Interviewer: How does a binder grip a mostly helical patch where leucines and an isoleucine lie among charged and polar side chains? That is the problem posed by this site on a bacterial DUF2203 family protein.

The target is: MRKLFTLEEANQTLPLVRKIASRIVEEGRRLEGLAGIGPDSPKRGKIESRRQGHIKQLNSLGCEWQSIGMDRGQVDFPSKIANRSVILCWRPGERIIKKYREPSEGISHTHILPRNGVTY

The starting design, a 93-residue minibinder, is: DDDDEEEDEEEEEEKEIQFVMLERRLFEEFQANPDGDEEQIRRIVKIVRIIMEVLGISLEDVKRFFKRVMRKYNSPKLDRHLREVLRLLERDQ

Predicted starting complex, target first:
């Protein structure tokens, strides 16, 4: 059964998610640094393994990492608003979750959540 | 010197915030499935392990937290499930 977050629950999870996301970003930056030095397969493999481990941690919390670049991305929280399935979207650097999208939409196509916060 | 004490207090506050969130999650999981099952317990174990690893929370801190939850709700079924979660956490260490 897939976990669905309320907006309140997702925002309360952010302190934990933020730390995990920053680790994903840090490992991504390390990978980009190695692209200019040449392929060191064991070193690259170890960094990518750690990065994937952090992504799996998000998956275990019910979230999904959407890569925008090696050191950039978005965390998706499956949710439901007004009995419709939506995906809450958060990017590192944002203080709270302000955006959502329909499940059929791509990660760059987001909408602003209603200001009222009534859903929680 | 004082800076070191402030950092320790901030760390402790962060841990307490996450424990409040974990308590709410445990309550929701318990309400959704009061008798509990193997899948629910494993899910909780995964979440607690992530919190421990990411925030540097010790198993002893988790034990203290679970004792507070057990006392607050006074539920033999919840106590049983939390003890099972603790057993699995200890086994994985």
């Amino acid at each position: 059964m897939r976990k669905l977050f309320t907006l309140e629950e997702a925002n309360q999870t952010l302190p934990l998610v933020r730390k995990i996301a920053s680790r994903i970003v840090e490992e991504g930056r390390r990978l980009e640094g190695l692209a200019g030095i040449g392929p060191d397969s064991p070193k690259r493999g170890k960094i990518e393994s750690r990065r994937q481990g952090h992504i799996k941690q998000l998956n275990s919390l019910g979230c999904e990492w959407q890569s925008i670049g090696m050191d950039r991305g978005q965390v998706d929280f499956p949710s439901k608003i007004a009995n419709r399935s939506v995906i809450l979207c958060w990017r590192p650097g944002e203080r709270i979750i302000k955006k959502y999208r329909e499940p059929s939409e791509g990660i760059s196509h987001t909408h602003i959540l209603p200001r009222n916060g009534v859903t929680y | 010197d004082d800076d070191d004490e402030e950092e320790d207090e901030e760390e402790e506050e962060e841990k307490e915030i996450q424990f409040v969130m974990l308590e709410r999650r445990l309550f929701e999981e318990f309400q959704a499935n009061p008798d509990g099952d193997e899948e629910q317990i494993r899910r909780i174990v995964k979440i607690v392990r992530i919190i421990m690893e990411v925030l540097g929370i010790s198993l002893e801190d988790v034990k203290r937290f679970f004792k507070r939850v057990m006392r607050k709700y006074n539920s033999p079924k919840l106590d049983r499930h939390l003890r099972e979660v603790l057993r699995l956490l200890e086994r994985d260490q």

Designer: It has to cover the greasy residues while accommodating their polar neighbours, and it starts with its first two helices facing the site. Every structure and outcome here is computed, not measured.

Interviewer: Do Glu28→Ala and Val54→Ala together make the binder less effective?

Designer: Yes, it is predicted to be less effective. In the starting design, Val54 on helix 2 nestles against target Leu16, Lys19 and Ile20, while Glu28 on helix 1 sits near the like-charged target Glu9. The variant cannot be placed reliably. Lost packing may be responsible, but the substitutions are not separated.

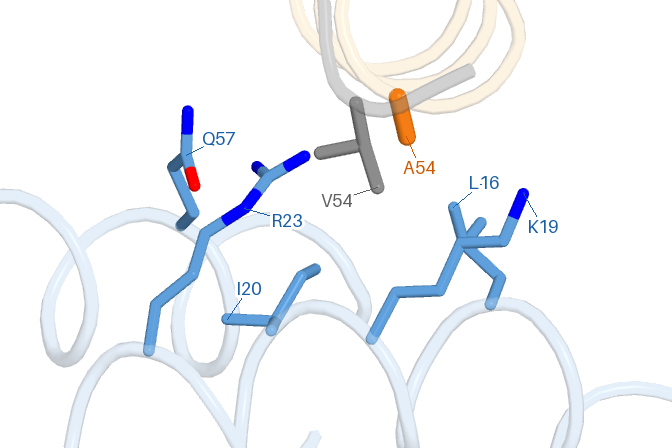
Val54→Ala near target Leu16, Lys19 and Ile20, with the old side chain gray, the new one orange and target residues blue. Here and below, any dashes link polar atoms that lie close in one sampled model; the description keeps to bonds found in a majority of the models.

Interviewer: Suppose Arg25→Phe and Glu53→Phe are present instead. Is it a poorer binder?

Designer: Yes, a far poorer one in the prediction, with no convincing bound arrangement. Binder Arg25 originally lies against target Lys3, and binder Glu53 hydrogen-bonds to target Gln57, which a phenylalanine ring cannot replicate. Either substitution could be at fault.

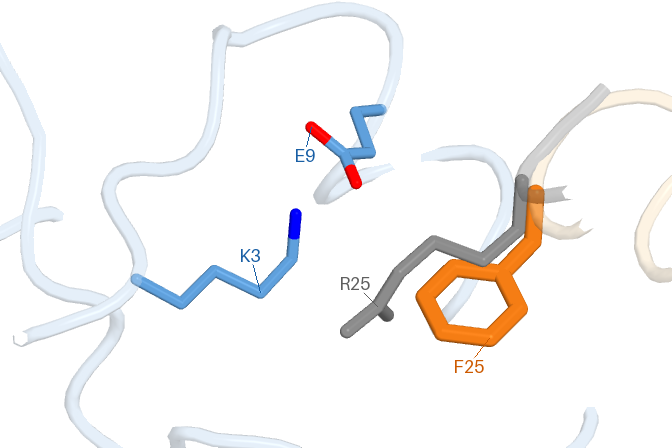
Arg25→Phe overlaid on the earlier pose, near target Lys3 and Glu9.

Interviewer: How does Leu55→Arg change engagement with the target?

Designer: It greatly weakens predicted engagement. This helix 2 leucine rests on target Lys19, so arginine probably brings two positive charges together. No dependable docking remains.

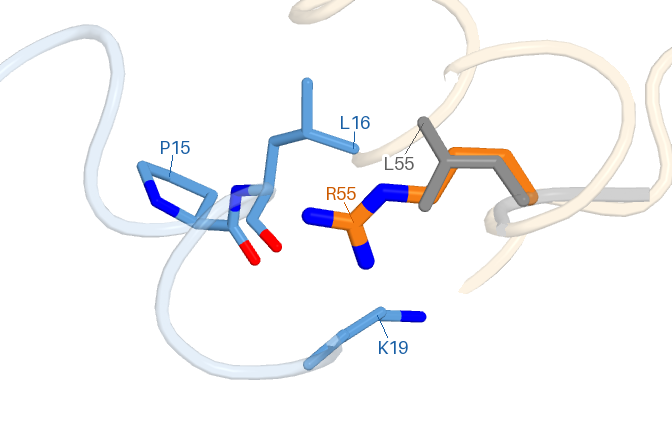
Leu55→Arg overlaid on the earlier pose, near target Pro15, Leu16 and Lys19.

Interviewer: How does Glu14→Gln with Leu55→Ile compare in affinity with the working design, still our starting sequence?

Designer: Its predicted affinity matches closely. Binder position 14 trades a salt bridge with target Lys19 for contact with target Pro15, and Ile55 reaches target Leu16 as well as Lys19. Contacts also disappear elsewhere, so gains and losses may cancel. Neither substitution is kept.

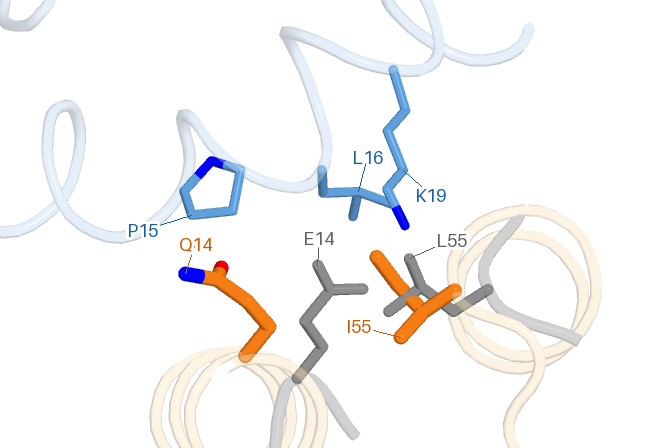
Leu55→Ile and Glu14→Gln with target Pro15, Leu16 and Lys19.

Interviewer: Does Arg25→His make the binder less effective?

Designer: No, it is modelled as about equally effective. Histidine gives up packing against target Lys3 but also removes a nearby like charge, perhaps an even trade. Arginine stays.

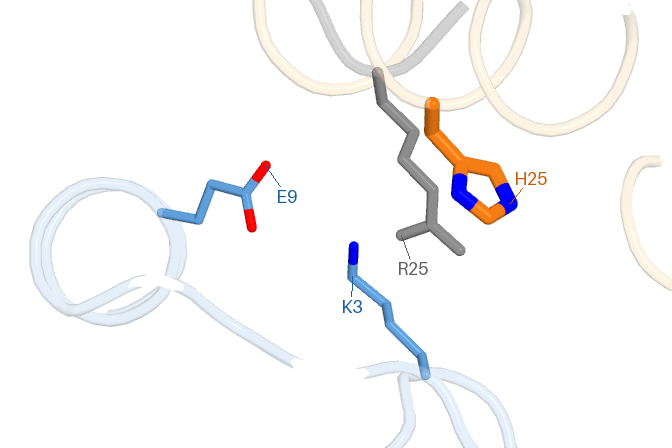
Arg25→His with target Lys3 and Glu9.

Interviewer: Suppose the binder carries Val54→Met. Does it become poorer?

Designer: No, it is predicted to bind better. The longer, flexible side chain still touches target Leu16, Lys19 and Ile20, and packs against target Arg23 in place of a backbone hydrogen bond. Binder Glu53 gains a salt bridge to that arginine, although binder Glu14 and Arg24 lose theirs. Met54 enters the working design.

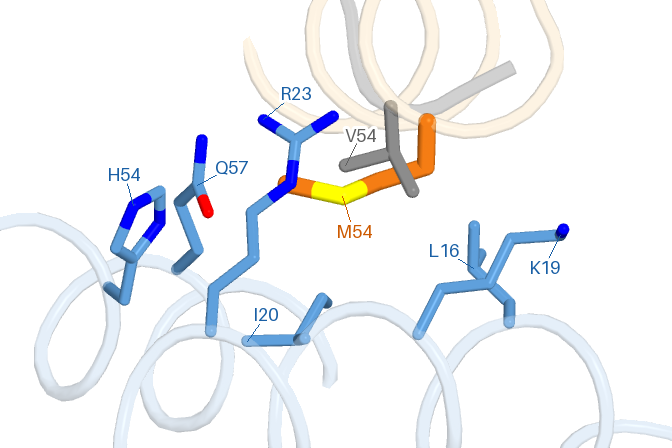
Val54→Met with target Leu16, Lys19, Ile20 and Arg23.

Interviewer: How do Ile51→Leu and Leu55→Met change engagement?

Designer: They strengthen predicted engagement. Binder Ile51 only grazes target Leu16, whereas Leu51 settles against it, and Met55 adds contact with that same leucine while retaining target Lys19. Fuller coverage of the hydrophobic patch probably explains the pair's gain, and both are kept.

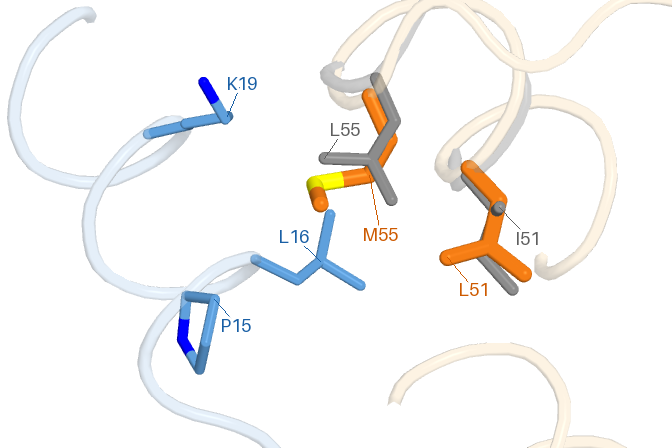
Leu55→Met and Ile51→Leu with target Pro15, Leu16 and Lys19.

Interviewer: How does the reversal, Met54→Val, compare with this working design?

Designer: It comes out about level in predicted affinity. Valine loses the packing on target Arg23 but keeps the other three partners. Perhaps the extra reach matters less with binder Leu51 and Met55 present. Met54 stays.

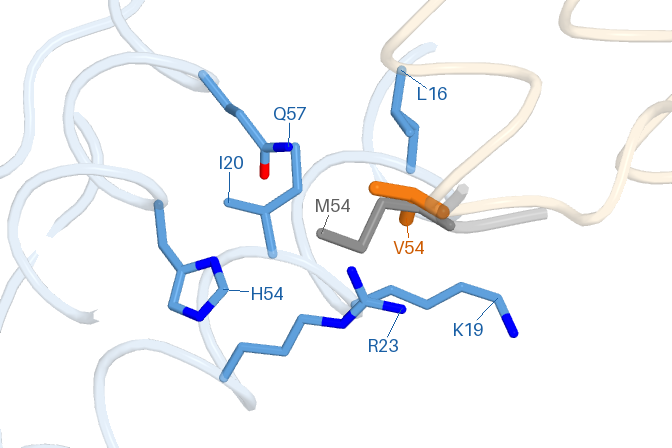
Met54→Val with target Leu16, Lys19, Ile20 and Arg23.

Interviewer: Do Met21→Glu and Arg25→Met render the binder less effective?

Designer: Yes, far less effective by prediction, and its placement becomes uncertain. Met21 on helix 1 lies against target Glu9 and Gln12, so glutamate there may be repelled by Glu9. Binder Arg25 only brushes target Lys3 at this stage, but its replacement could contribute.

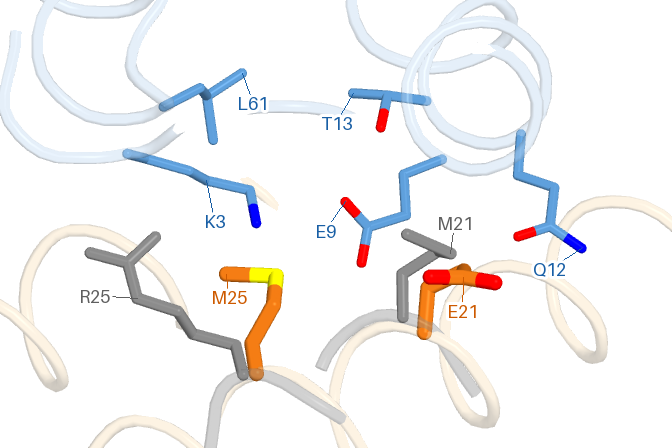
Met21→Glu and Arg25→Met overlaid on the earlier pose, near target Lys3, Glu9 and Gln12.

Interviewer: Suppose Arg43→Glu is present. Is binding poorer?

Designer: No, it is expected to be about as good. Neither side chain at this helix 2 position holds a target contact, which may be why reversing the charge is tolerated, though binder Glu53 loses its salt bridge. The substitution is dropped.

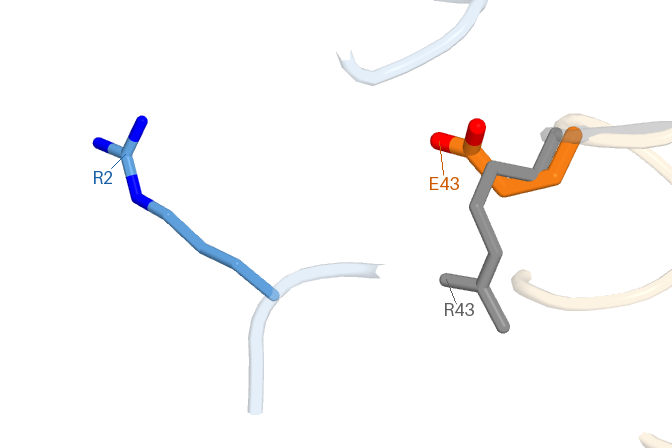
Arg43→Glu with target Arg2.

Interviewer: What does Arg43→Gln do to engagement?

Designer: It leaves predicted engagement essentially unchanged. Glutamine adds a hydrogen bond to the backbone of target Ser60, but such bonds compete with water and often yield little. The binder keeps Arg43.

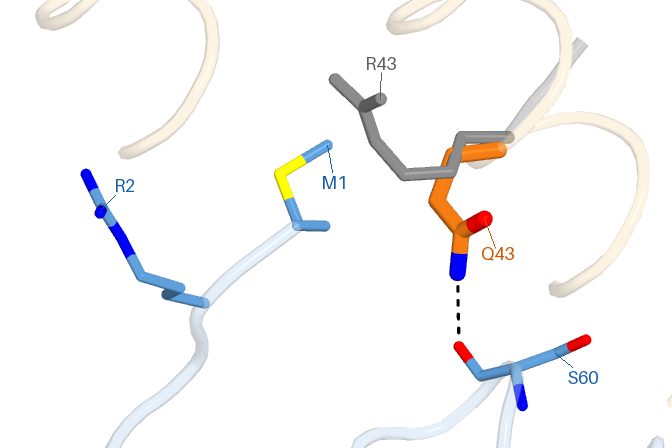
Arg43→Gln with target Met1, Arg2 and Ser60.

Interviewer: How does the Glu29→Tyr variant compare in affinity?

Designer: It is predicted to outperform the working design, and replaces it. Neither residue at this helix 1 position steadily touches the target, so direct contacts do not explain the gain. The effect may be indirect, since binder Arg25 now packs against target Lys3 and Leu61 and hydrogen-bonds to the latter's backbone.

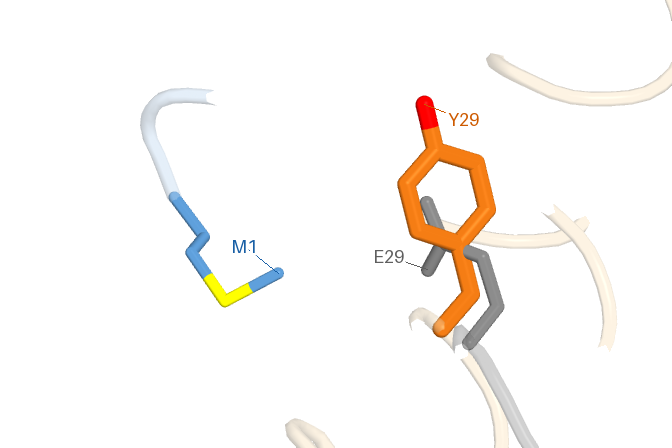
Glu29→Tyr with target Met1.

Interviewer: Does Met21→Phe make the binder less effective?

Designer: Yes, predicted binding is weaker. The ring meets target Thr13 instead of Glu9 and Gln12. Despite new contacts from binder Arg24 and Met55, a rigid ring seems to fit less well than flexible methionine, which stays.

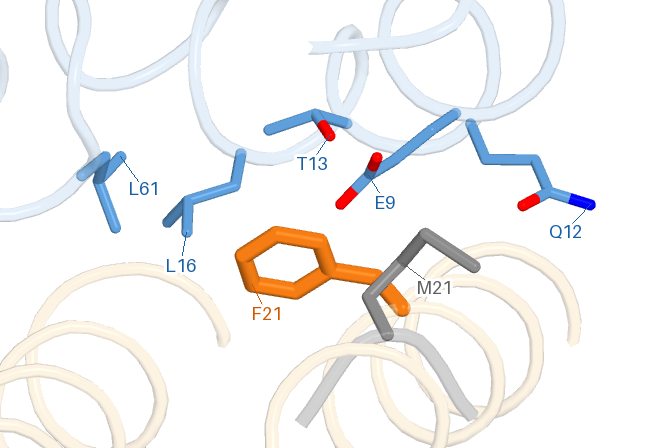
Met21→Phe with target Glu9, Gln12 and Thr13.

Interviewer: Suppose a trial combines Arg25→Gln and Arg43→His. Is that a poorer binder?

Designer: Yes, much poorer as modelled. The binder shifts, with position 25 leaving target Lys3 and Leu61 for Gln12. Position 43, previously just skimming target Met1, meets target Lys3 and Thr13. The new contacts apparently fail to replace the old fit, and both substitutions are discarded.

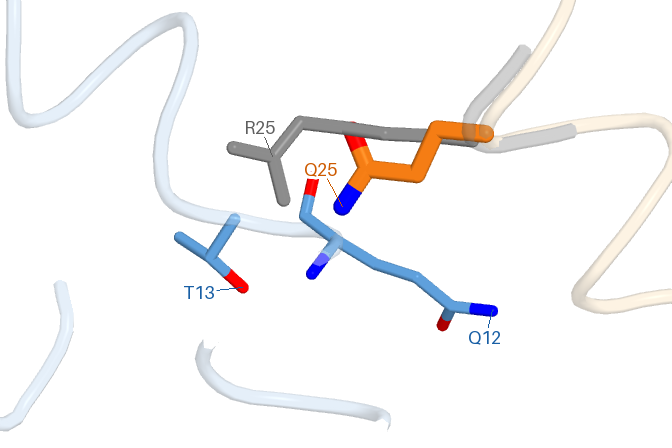
Arg25→Gln near target Gln12 and Thr13, with the old binder overlaid on the new pose.

Interviewer: How does Asp2→Glu affect engagement?

Designer: Computed engagement stays about the same. This binder loop position has no lasting target contact with either acid, and aspartate is retained.

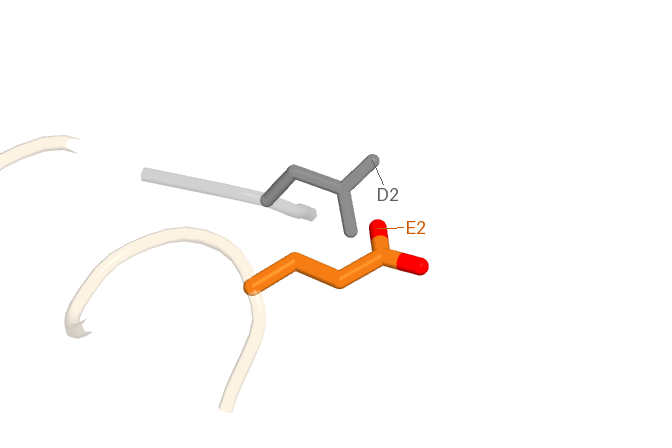
Asp2→Glu, with no target residue close enough to draw.

Interviewer: How does Glu28→Ser with Val45→Ala compare with the working design?

Designer: It falls far short in predicted affinity. Binder Glu28 by now forms a salt bridge with target Lys3, whereas serine bonds to target Gln12 and the binder shifts, pulling its Ile17, Gln18 and Arg24 off that glutamine. Losing the bridge may be the cause, though Val45→Ala, without steady target contact, could disturb the binder's own packing. Neither is kept.

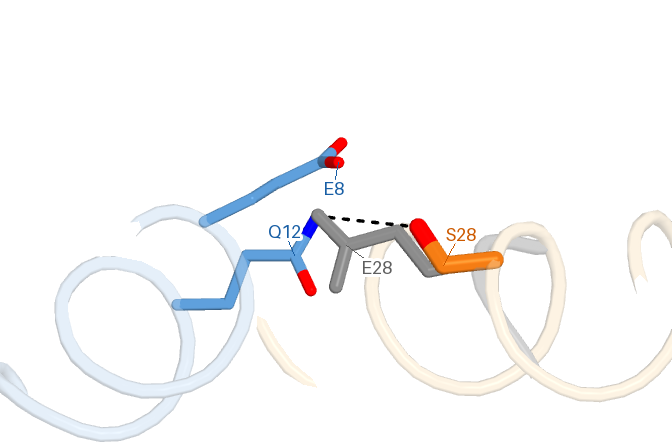
Glu28→Ser near target Glu8 and Gln12, with the old binder overlaid on the new pose.

Interviewer: Which design is best overall?

Designer: The one carrying Glu29→Tyr, Ile51→Leu, Val54→Met and Leu55→Met. It is predicted to bind far better than the start, with a confidently modelled interface.

Its sequence is: DDDDEEEDEEEEEEKEIQFVMLERRLFEYFQANPDGDEEQIRRIVKIVRILMEMMGISLEDVKRFFKRVMRKYNSPKLDRHLREVLRLLERDQ

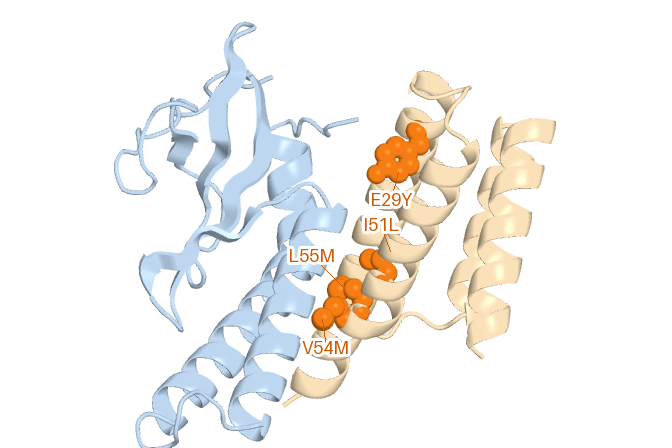
The final complex, with the target pale blue, the binder pale orange and side chains that differ from the start as orange spheres.

Interviewer: What does this target want from a binder?

Designer: The predictions favor an aliphatic face on helix 2. Binder Ile47 and Ile50 cover target Leu61, while binder Leu51, Met54 and Met55 gather around target Leu16, although valine also serves at 54 in that setting. Alongside them, binder Glu53 pairs with target Arg23 and Gln57.

On helix 1, they favor flexible, uncharged Met21, which joins binder Ile17, Gln18 and Arg24 around target Gln12. Binder Arg25 reaches target Leu61, acidic binder Glu28 faces target Lys3, and binder Tyr29 seems to help indirectly.

They argue against arginine at binder position 55 and phenylalanine at 21. More tentatively, because the evidence comes from paired substitutions, they discourage an acid at 21, alanine at 54, and removing the glutamates at 28 and 53.